# Designing a minibinder against a HigA family antidote protein

The target is a bacterial addiction module antidote protein of the HigA family, or possibly one domain of it.

Target sequence: MKKLTPIHPGNILLEEFLVPLSINMRQLALAIHVPSGRISQIINGKRDITVNTAYRLGKYFRTGPEFWLNLQQQYNLRINFEDWNQIKSTVPFCDHLAA

The 83-residue binder starts as: MSEQEKKLKEMLEEVENSNLSEEAKKAIKDAIRVGVKGSMIVEESEKEWRKERREAFKKFRKVAAENEEEIRPFVGLIGKAFQ

Predicted starting complex, target first:
């Protein structure tokens, strides 16, 4: 059985906020003072939610910025898990921790 | 108990031990459960999971509109639950 593809925070923004609240991308972009292309890229999974954008979304939707930042962080960790396997094999433990 | 179940239990206890109203506690706990469940399901269960997610976020948005300052420390847990 194949697990779901990791959920980009733009999916949450679109499906759990914009659609149910009848807010389109242009309305959101104008309300939070960002380019509408940025909103489109986030919703399509092409762009990360930055700290600045997370503060704007956090204010507008009353979630605080941490909600959006944590979604982004978890997505990034999950999509890069294969990189972690490579990193484990090539990056050593620090020799200095016991000093 | 699996690591996912242990993480879920800890998150839910943090919310339960808060001073939030019972309505807010329930809404936030439901959103956390949906987030954790999403990391555990397979494709054939996606439709039902998305329905559950939509219901949980409907409750969450209502509580957020009414209680922003009080719930803010706990809303980050919802974001973490989607690992």
């Amino acid at each position: 059985m194949k697990k779901l593809t990791p959920i980009h925070p733009g999916n949450i923004l679109l499906e759990e906020f914009l659609v149910p609240l009848s807010i389109n991308m242009r309305q959101l972009a104008l309300a939070i003072h960002v380019p509408s292309g940025r909103i489109s890229q986030i919703i399509n999974g092409k762009r990360d939610i930055t700290v600045n954008t997370a503060y704007r979304l956090g204010k507008y939707f009353r979630t605080g910025p941490e909600f959006w930042l944590n979604l982004q962080q978890q997505y990034n960790l999950r999509i890069n898990f294969e990189d972690w396997n490579q990193i484990k094999s090539t990056v050593p433990f620090c020799d200095h921790l016991a000093a | 108990m699996s690591e996912q179940e242990k993480k879920l239990k800890e998150m839910l206890e943090e919310v339960e031990n808060s001073n939030l109203s019972e309505e807010a506690k329930k809404a936030i706990k439901d959103a956390i459960r949906v987030g954790v469940k999403g990391s555990m399901i397979v494709e054939e269960s996606e439709k039902e999971w998305r329905k559950e997610r939509r219901e949980a976020f409907k409750k969450f948005r209502k509580v957020a509109a009414e209680n922003e300052e009080e719930i803010r420390p706990f809303v980050g847990l919802i974001g973490k639950a989607f690992q």

The site includes the target's N-terminal stretch (Met1 to Ile7), a helical region from Asn11 to Leu21, and a loop and helix from Arg62 to Arg78. The binder meets it mainly with its long third helix. All structures and binding effects here are computed, and none has been tested experimentally.

## Step 1: R53F

Problem: What is the predicted net effect on binding of R53F, in the third helix?

Solution: A net loss. Binder Arg53 hydrogen-bonds to target Asn11, packs against Ile12 and forms salt bridges with Glu15 and Glu16. Phenylalanine offers neither charge nor hydrogen bonds, a plausible handicap here, though the variant cannot be reliably placed on the target. The starting design remains the running best.

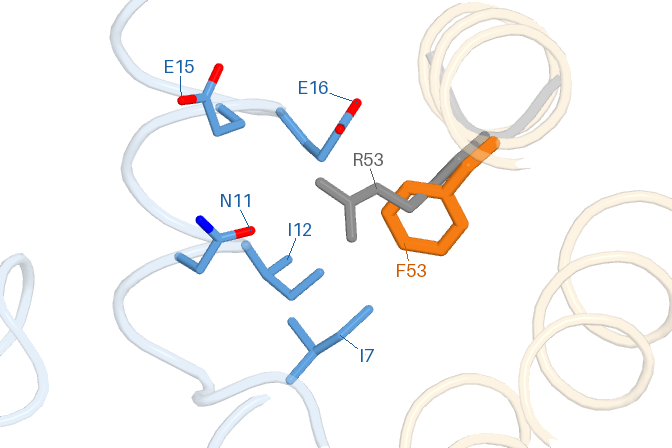
R53F near target Asn11, Glu15 and Glu16, with the old side chain gray, the new one orange and target residues blue. These views use one predicted model apiece and draw its polar contacts as dashes; the text follows the consensus of the predictions, so the two can differ.

## Step 2: V42M and R53K

Problem: What happens to predicted binding with V42M and R53K?

Solution: It likely goes down. The binder's loop residue Val42 originally rests against target Met1. Lysine keeps the charge at 53 but lacks arginine's branched hydrogen-bonding group. With no dependable model of the complex, neither change can be singled out, and both are dropped.

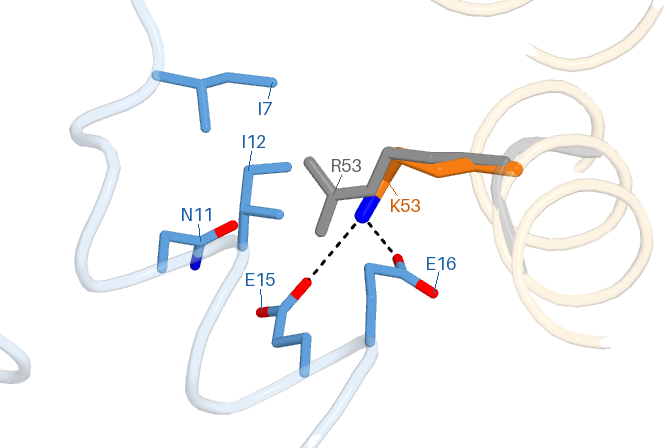
R53K beside target Asn11, Ile12, Glu15 and Glu16.

## Step 3: E44L

Problem: Suppose E44L is introduced near the start of the third helix. What happens to binding?

Solution: Predicted binding increases, and Leu44 enters the running best. Binder Glu44 touches target Met1, whereas leucine finds no lasting partner. Binder Ile41 also lets go of target Leu4, and Glu43 of target Lys2. These contacts do not explain the gain.

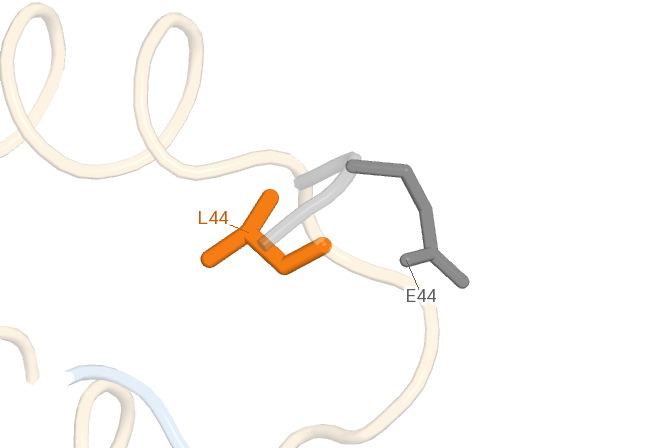
E44L with the two binders superposed and no target residue near enough to draw.

## Step 4: R54V

Problem: Does R54V push predicted affinity up or down?

Solution: Down, so Arg54 stays. This binder arginine hydrogen-bonds to the backbone of target Glu15 and pairs with Glu16. Valine only grazes Glu16, suggesting that this acidic surface favors a longer, positive side chain.

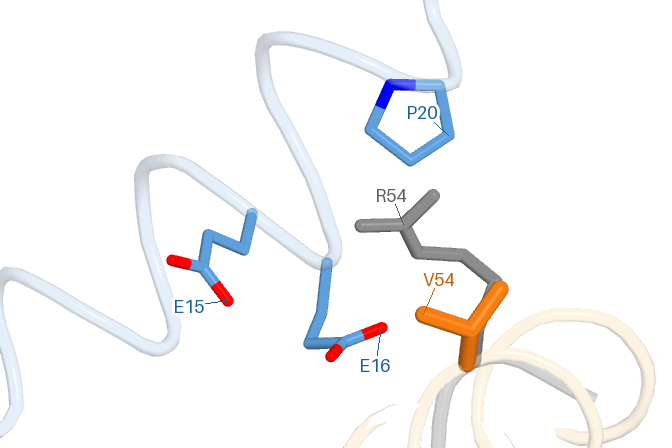
R54V near target Glu15, Glu16 and Pro20.

## Step 5: R53L and E68A

Problem: Imagine the running best with R53L and E68A. How would its affinity compare?

Solution: Predicted affinity is lower, and neither is kept. Of Arg53's contacts, leucine retains only packing against target Glu16, while binder Ala68 still meets target Arg62. Binder Arg50 trades its Glu15 salt bridge for a hydrogen bond to Asn11, and Phe57 leaves target Ile12. Either change could contribute.

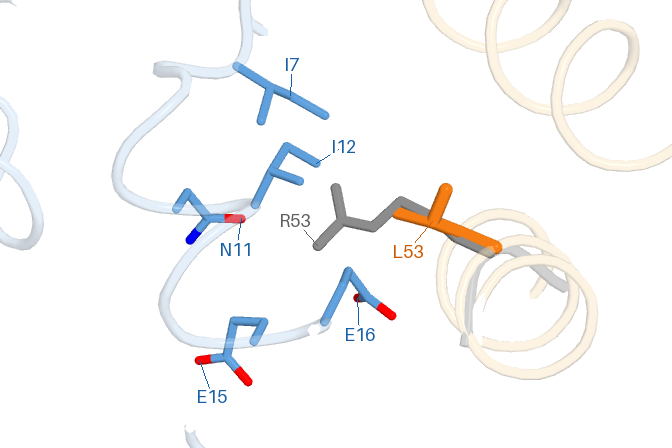
R53L among target Asn11, Ile12, Glu15 and Glu16.

## Step 6: V42T and V75T

Problem: What is the predicted net effect of V42T and V75T?

Solution: A net gain, and both are carried forward. Binder Thr42 touches target Met1 as valine does. Binder Thr75 gives up target Phe67 but stays against Thr63 and hydrogen-bonds to its backbone. Binder Ile41 regains Leu4, and Phe60 reaches Phe67. Threonine adds a hydroxyl to a valine-like shape, which may suit position 75, but neither change is tested alone.

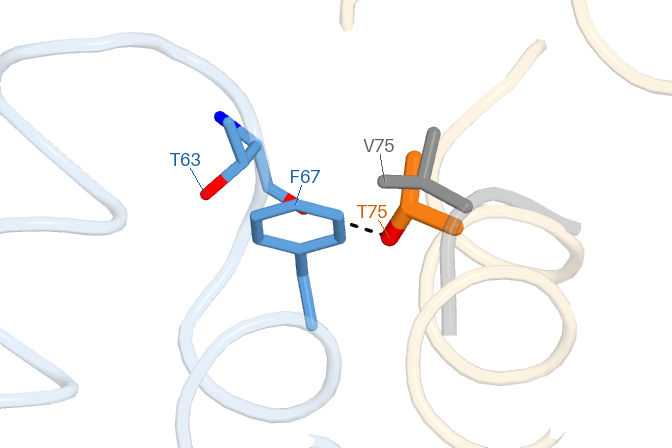
V75T beside target Thr63 and Phe67.

## Step 7: G38F, R61M and Q83Y

Problem: What happens to predicted binding with G38F, R61M and Q83Y?

Solution: It likely falls sharply, so all are discarded. Beforehand, binder Gly38 in the second helix grazes target Leu4, and the terminal Gln83 meets Gln74 and Arg78. Binder Arg61 hydrogen-bonds to the Glu16 backbone and lies against Phe17, Pro20 and Leu21. Added bulk or a lost hydrogen bond could matter, but no credible bound arrangement emerges.

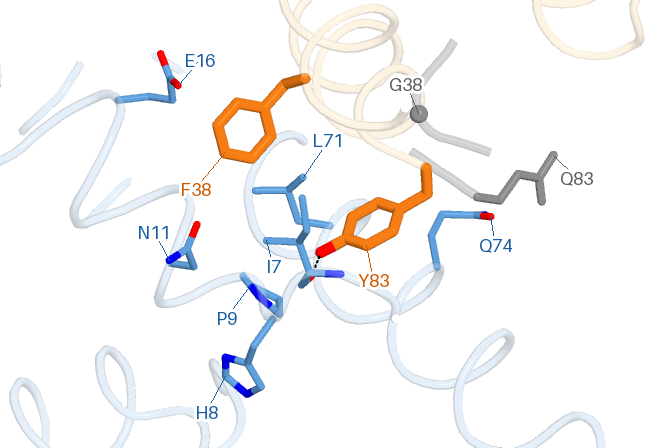
Q83Y and G38F with target residues including Ile7, Leu71 and Gln74.

## Step 8: A64S, G76E and Q83R

Problem: Suppose A64S, G76E and Q83R are introduced. What happens to binding?

Solution: Predicted binding decreases, and the running best stands. Binder position 64 goes from touching target Arg62 to hydrogen-bonding with its backbone. Glu76 preserves the backbone bond to target Asn70, and Arg83 the contacts with Gln74 and Arg78. Binder Glu43 and Glu68 gain salt bridges to Lys2 and Arg62, while Thr75 stops packing on Thr63. Extra polar contacts do not guarantee a better prediction.

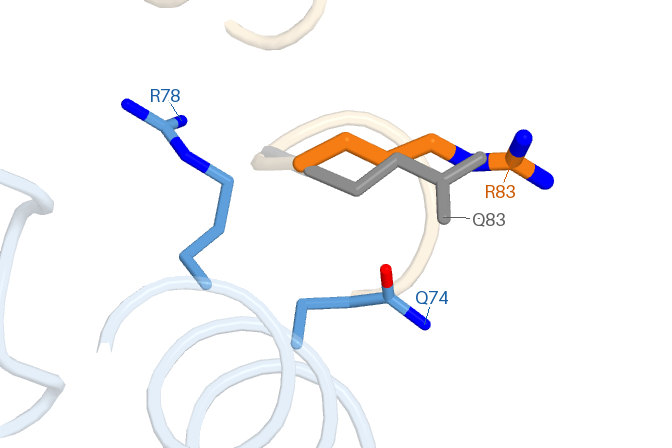
Q83R near target Gln74 and Arg78.

## Step 9: R50E, R53K and R61Y

Problem: Do R50E, R53K and R61Y push predicted affinity up or down?

Solution: Far down, and none is retained. Binder Arg50 bonds to target Asn11 and Glu15, so glutamate there could repel Glu15. The polar contacts of Arg53 and Arg61 are also at stake. The variant's placement is too uncertain to apportion the loss.

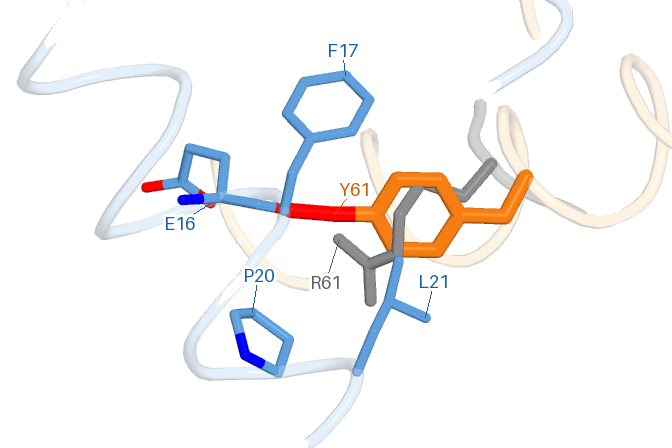
R61Y near target Glu16, Phe17, Pro20 and Leu21.

## Step 10: R53V and F60L

Problem: Imagine the running best with R53V and F60L. How would its affinity compare?

Solution: Predicted affinity is roughly unchanged, and the pair is not adopted. Binder Val53 keeps only packing against target Glu16, and Leu60 loses phenylalanine's contacts with Phe17, Thr63 and Phe67. Binder Arg50 loses its Glu15 salt bridge, and contacts around target Met1 and Leu4 reshuffle. The tie is unexplained, but suggests that Arg53 is not indispensable.

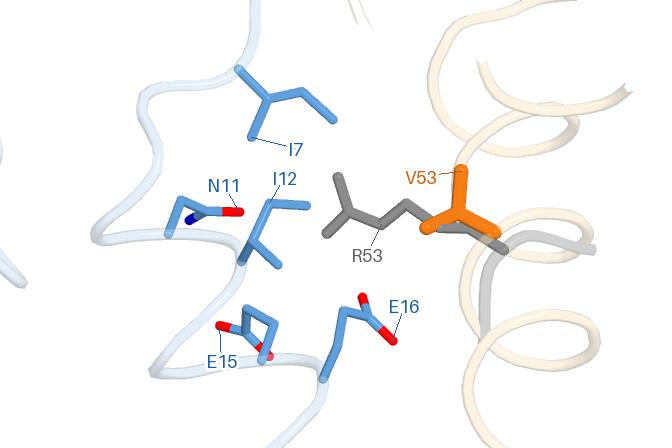
R53V facing target Asn11, Ile12, Glu15 and Glu16.

## Step 11: R72N

Problem: What is the predicted net effect of R72N, in the third helix?

Solution: A large net loss, so Arg72 stays. This binder arginine lies across target Gly64 and Pro65, and in the starting design pairs with Glu66. Short, neutral asparagine may lack the reach or charge for this spot, though the variant has no trustworthy bound model.

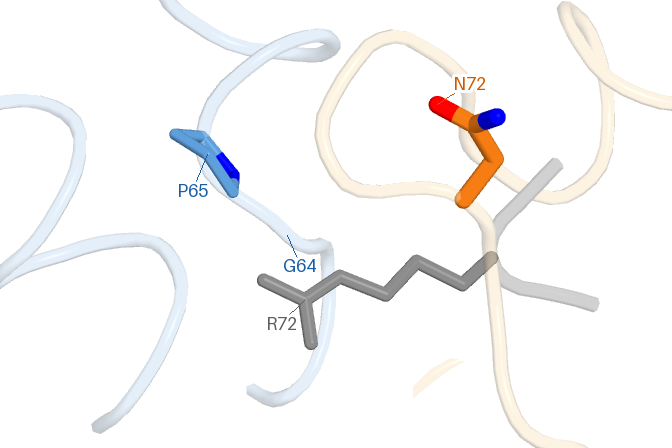
R72N overlaid on the earlier complex beside target Gly64 and Pro65.

## Step 12: I41A

Problem: What happens to predicted binding with the loop change I41A?

Solution: It likely goes up, and Ala41 joins the running best. Binder Ile41 packs against target Leu4, while alanine merely brushes Met1, Lys2 and Lys3. A smaller side chain may give the target's N-terminus room to settle, but the contacts do not establish this.

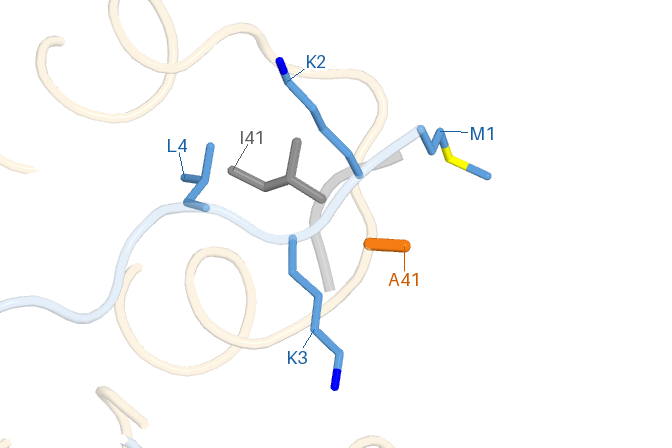
I41A alongside target Met1 to Leu4.

## Step 13: W49F

Problem: Suppose W49F is introduced in the third helix. What happens to binding?

Solution: Predicted binding stays put, and Trp49 is retained. Tryptophan covers target Leu4 and Ile7, the smaller ring only Ile7. Binder Glu43 gains a backbone bond to Lys2 and Phe82 reaches Ile7, while Gln83 loses target Ile7 and Tyr75. These shifts may offset one another.

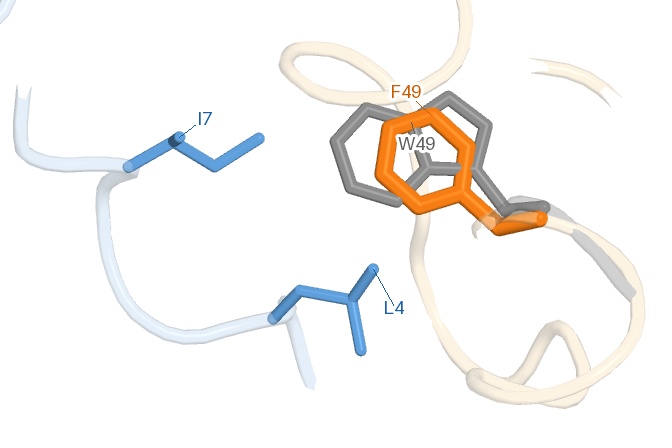
W49F near target Leu4 and Ile7.

## Step 14: T42V, E43A and T75V

Problem: Do T42V, E43A and T75V push predicted affinity up or down?

Solution: Far down, so all are dropped. Binder Val42 and Ala43 only skim target Met1, which Glu43 packs against. Binder Val75 regains Phe67 but forfeits the hydrogen bond to Thr63. Gln83 shifts from target Ile7 and Tyr75 to Arg78. This fits a benefit from the threonines, though E43A prevents a clean test.

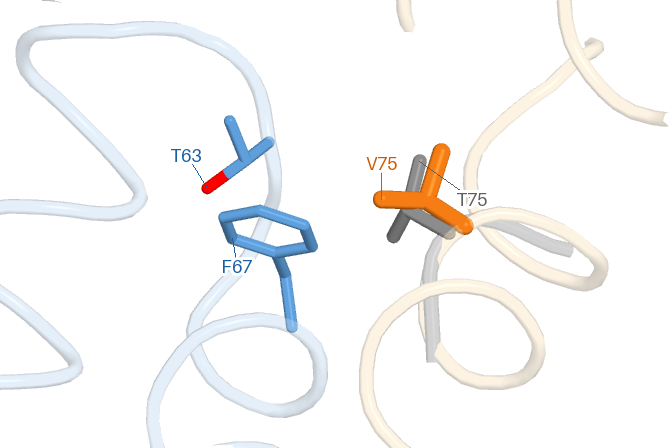
T75V beside target Thr63 and Phe67.

## Step 15: K26E, L44E and A81S

Problem: Imagine the running best with K26E, L44E and A81S. How would its affinity compare?

Solution: Predicted affinity is higher, and all three are kept. Binder positions 26 and 81 make no persistent target contact before or after. Glu44 restores the Met1 contact that leucine lacks, and binder Ala41 and Glu43 gain backbone-to-backbone hydrogen bonds with target Leu4 and Lys2. That pairing may explain the gain, but no single change earns the credit, especially since the opposite swap at 44 is favorable in step 3.

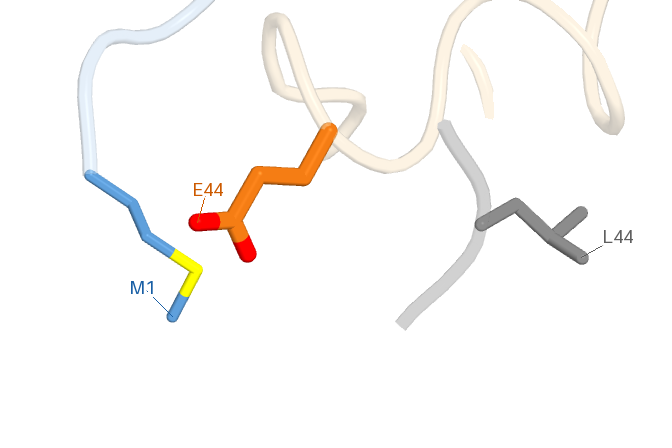
L44E near target Met1, with the two binders superposed.

## Step 16: E44R and R72K

Problem: What is the predicted net effect of E44R and R72K?

Solution: Essentially none, so the running best is unchanged. Binder Arg44 still touches target Met1. Lys72 loses arginine's Glu66 salt bridge and only grazes Thr63 and Gly64, while Gln83 picks up target Ile7. Given the result with asparagine, length or positive charge at 72 may matter more than that particular bridge.

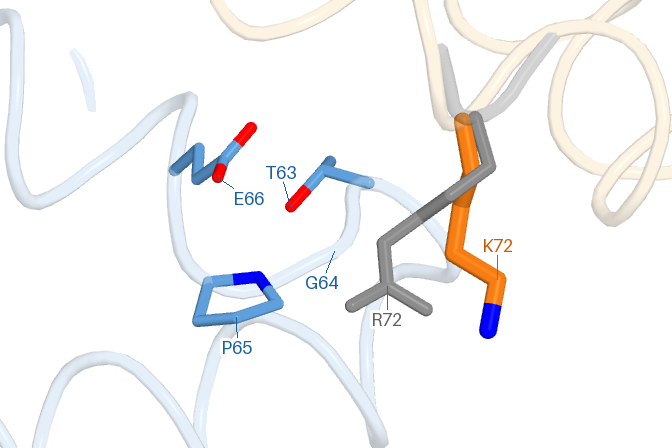
R72K near target Thr63, Gly64, Pro65 and Glu66.

## Step 17: E44D and R61M

Problem: What happens to predicted binding with E44D and R61M?

Solution: It likely goes down, and both are rejected. Binder Asp44 loses target Met1. Binder Met61 keeps Phe17 and Leu21 but loses the Glu16 backbone bond and Pro20, which binder Arg54 now touches. Arginine may suit 61 by combining a greasy stem with a polar tip, although that change is never isolated.

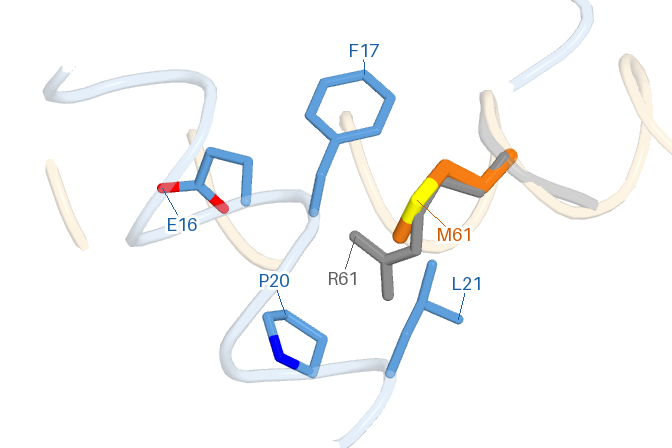
R61M near target Glu16, Phe17, Pro20 and Leu21.

## What this target wants from a binder

The best design comes from step 15 and carries K26E, I41A, V42T, V75T and A81S. It is predicted to bind far better than the start, with a confidently modelled interface.

Final sequence: MSEQEKKLKEMLEEVENSNLSEEAKEAIKDAIRVGVKGSMATEESEKEWRKERREAFKKFRKVAAENEEEIRPFTGLIGKSFQ

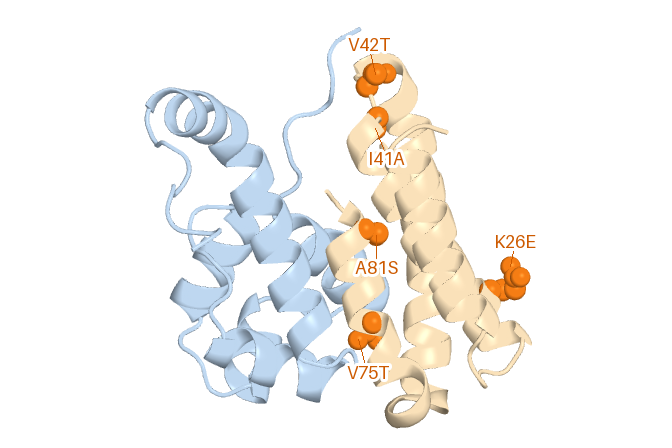
The final complex, with the target pale blue, the binder pale orange and side chains differing from the start as orange spheres.

The predictions favor binder arginines at 50, 53, 54 and 61, facing the region around target Glu15 and Glu16, and a long positive side chain at 72, near Gly64 and Glu66. Binder Phe57, Phe60, Ile78 and Phe82 cover the hydrophobic surface of target Ile12, Phe17, Phe67 and Leu71, though their individual value is untested. Either tryptophan or phenylalanine serves at 49.

At the edges, the models favor a small residue at 41, backbone pairing with target Lys2 and Leu4, and threonines at 42 and 75, the latter bonding to target Thr63. Position 44 shows no consistent preference. The clearest changes to avoid, each predicted to weaken binding by itself, are phenylalanine at 53, valine at 54 and asparagine at 72.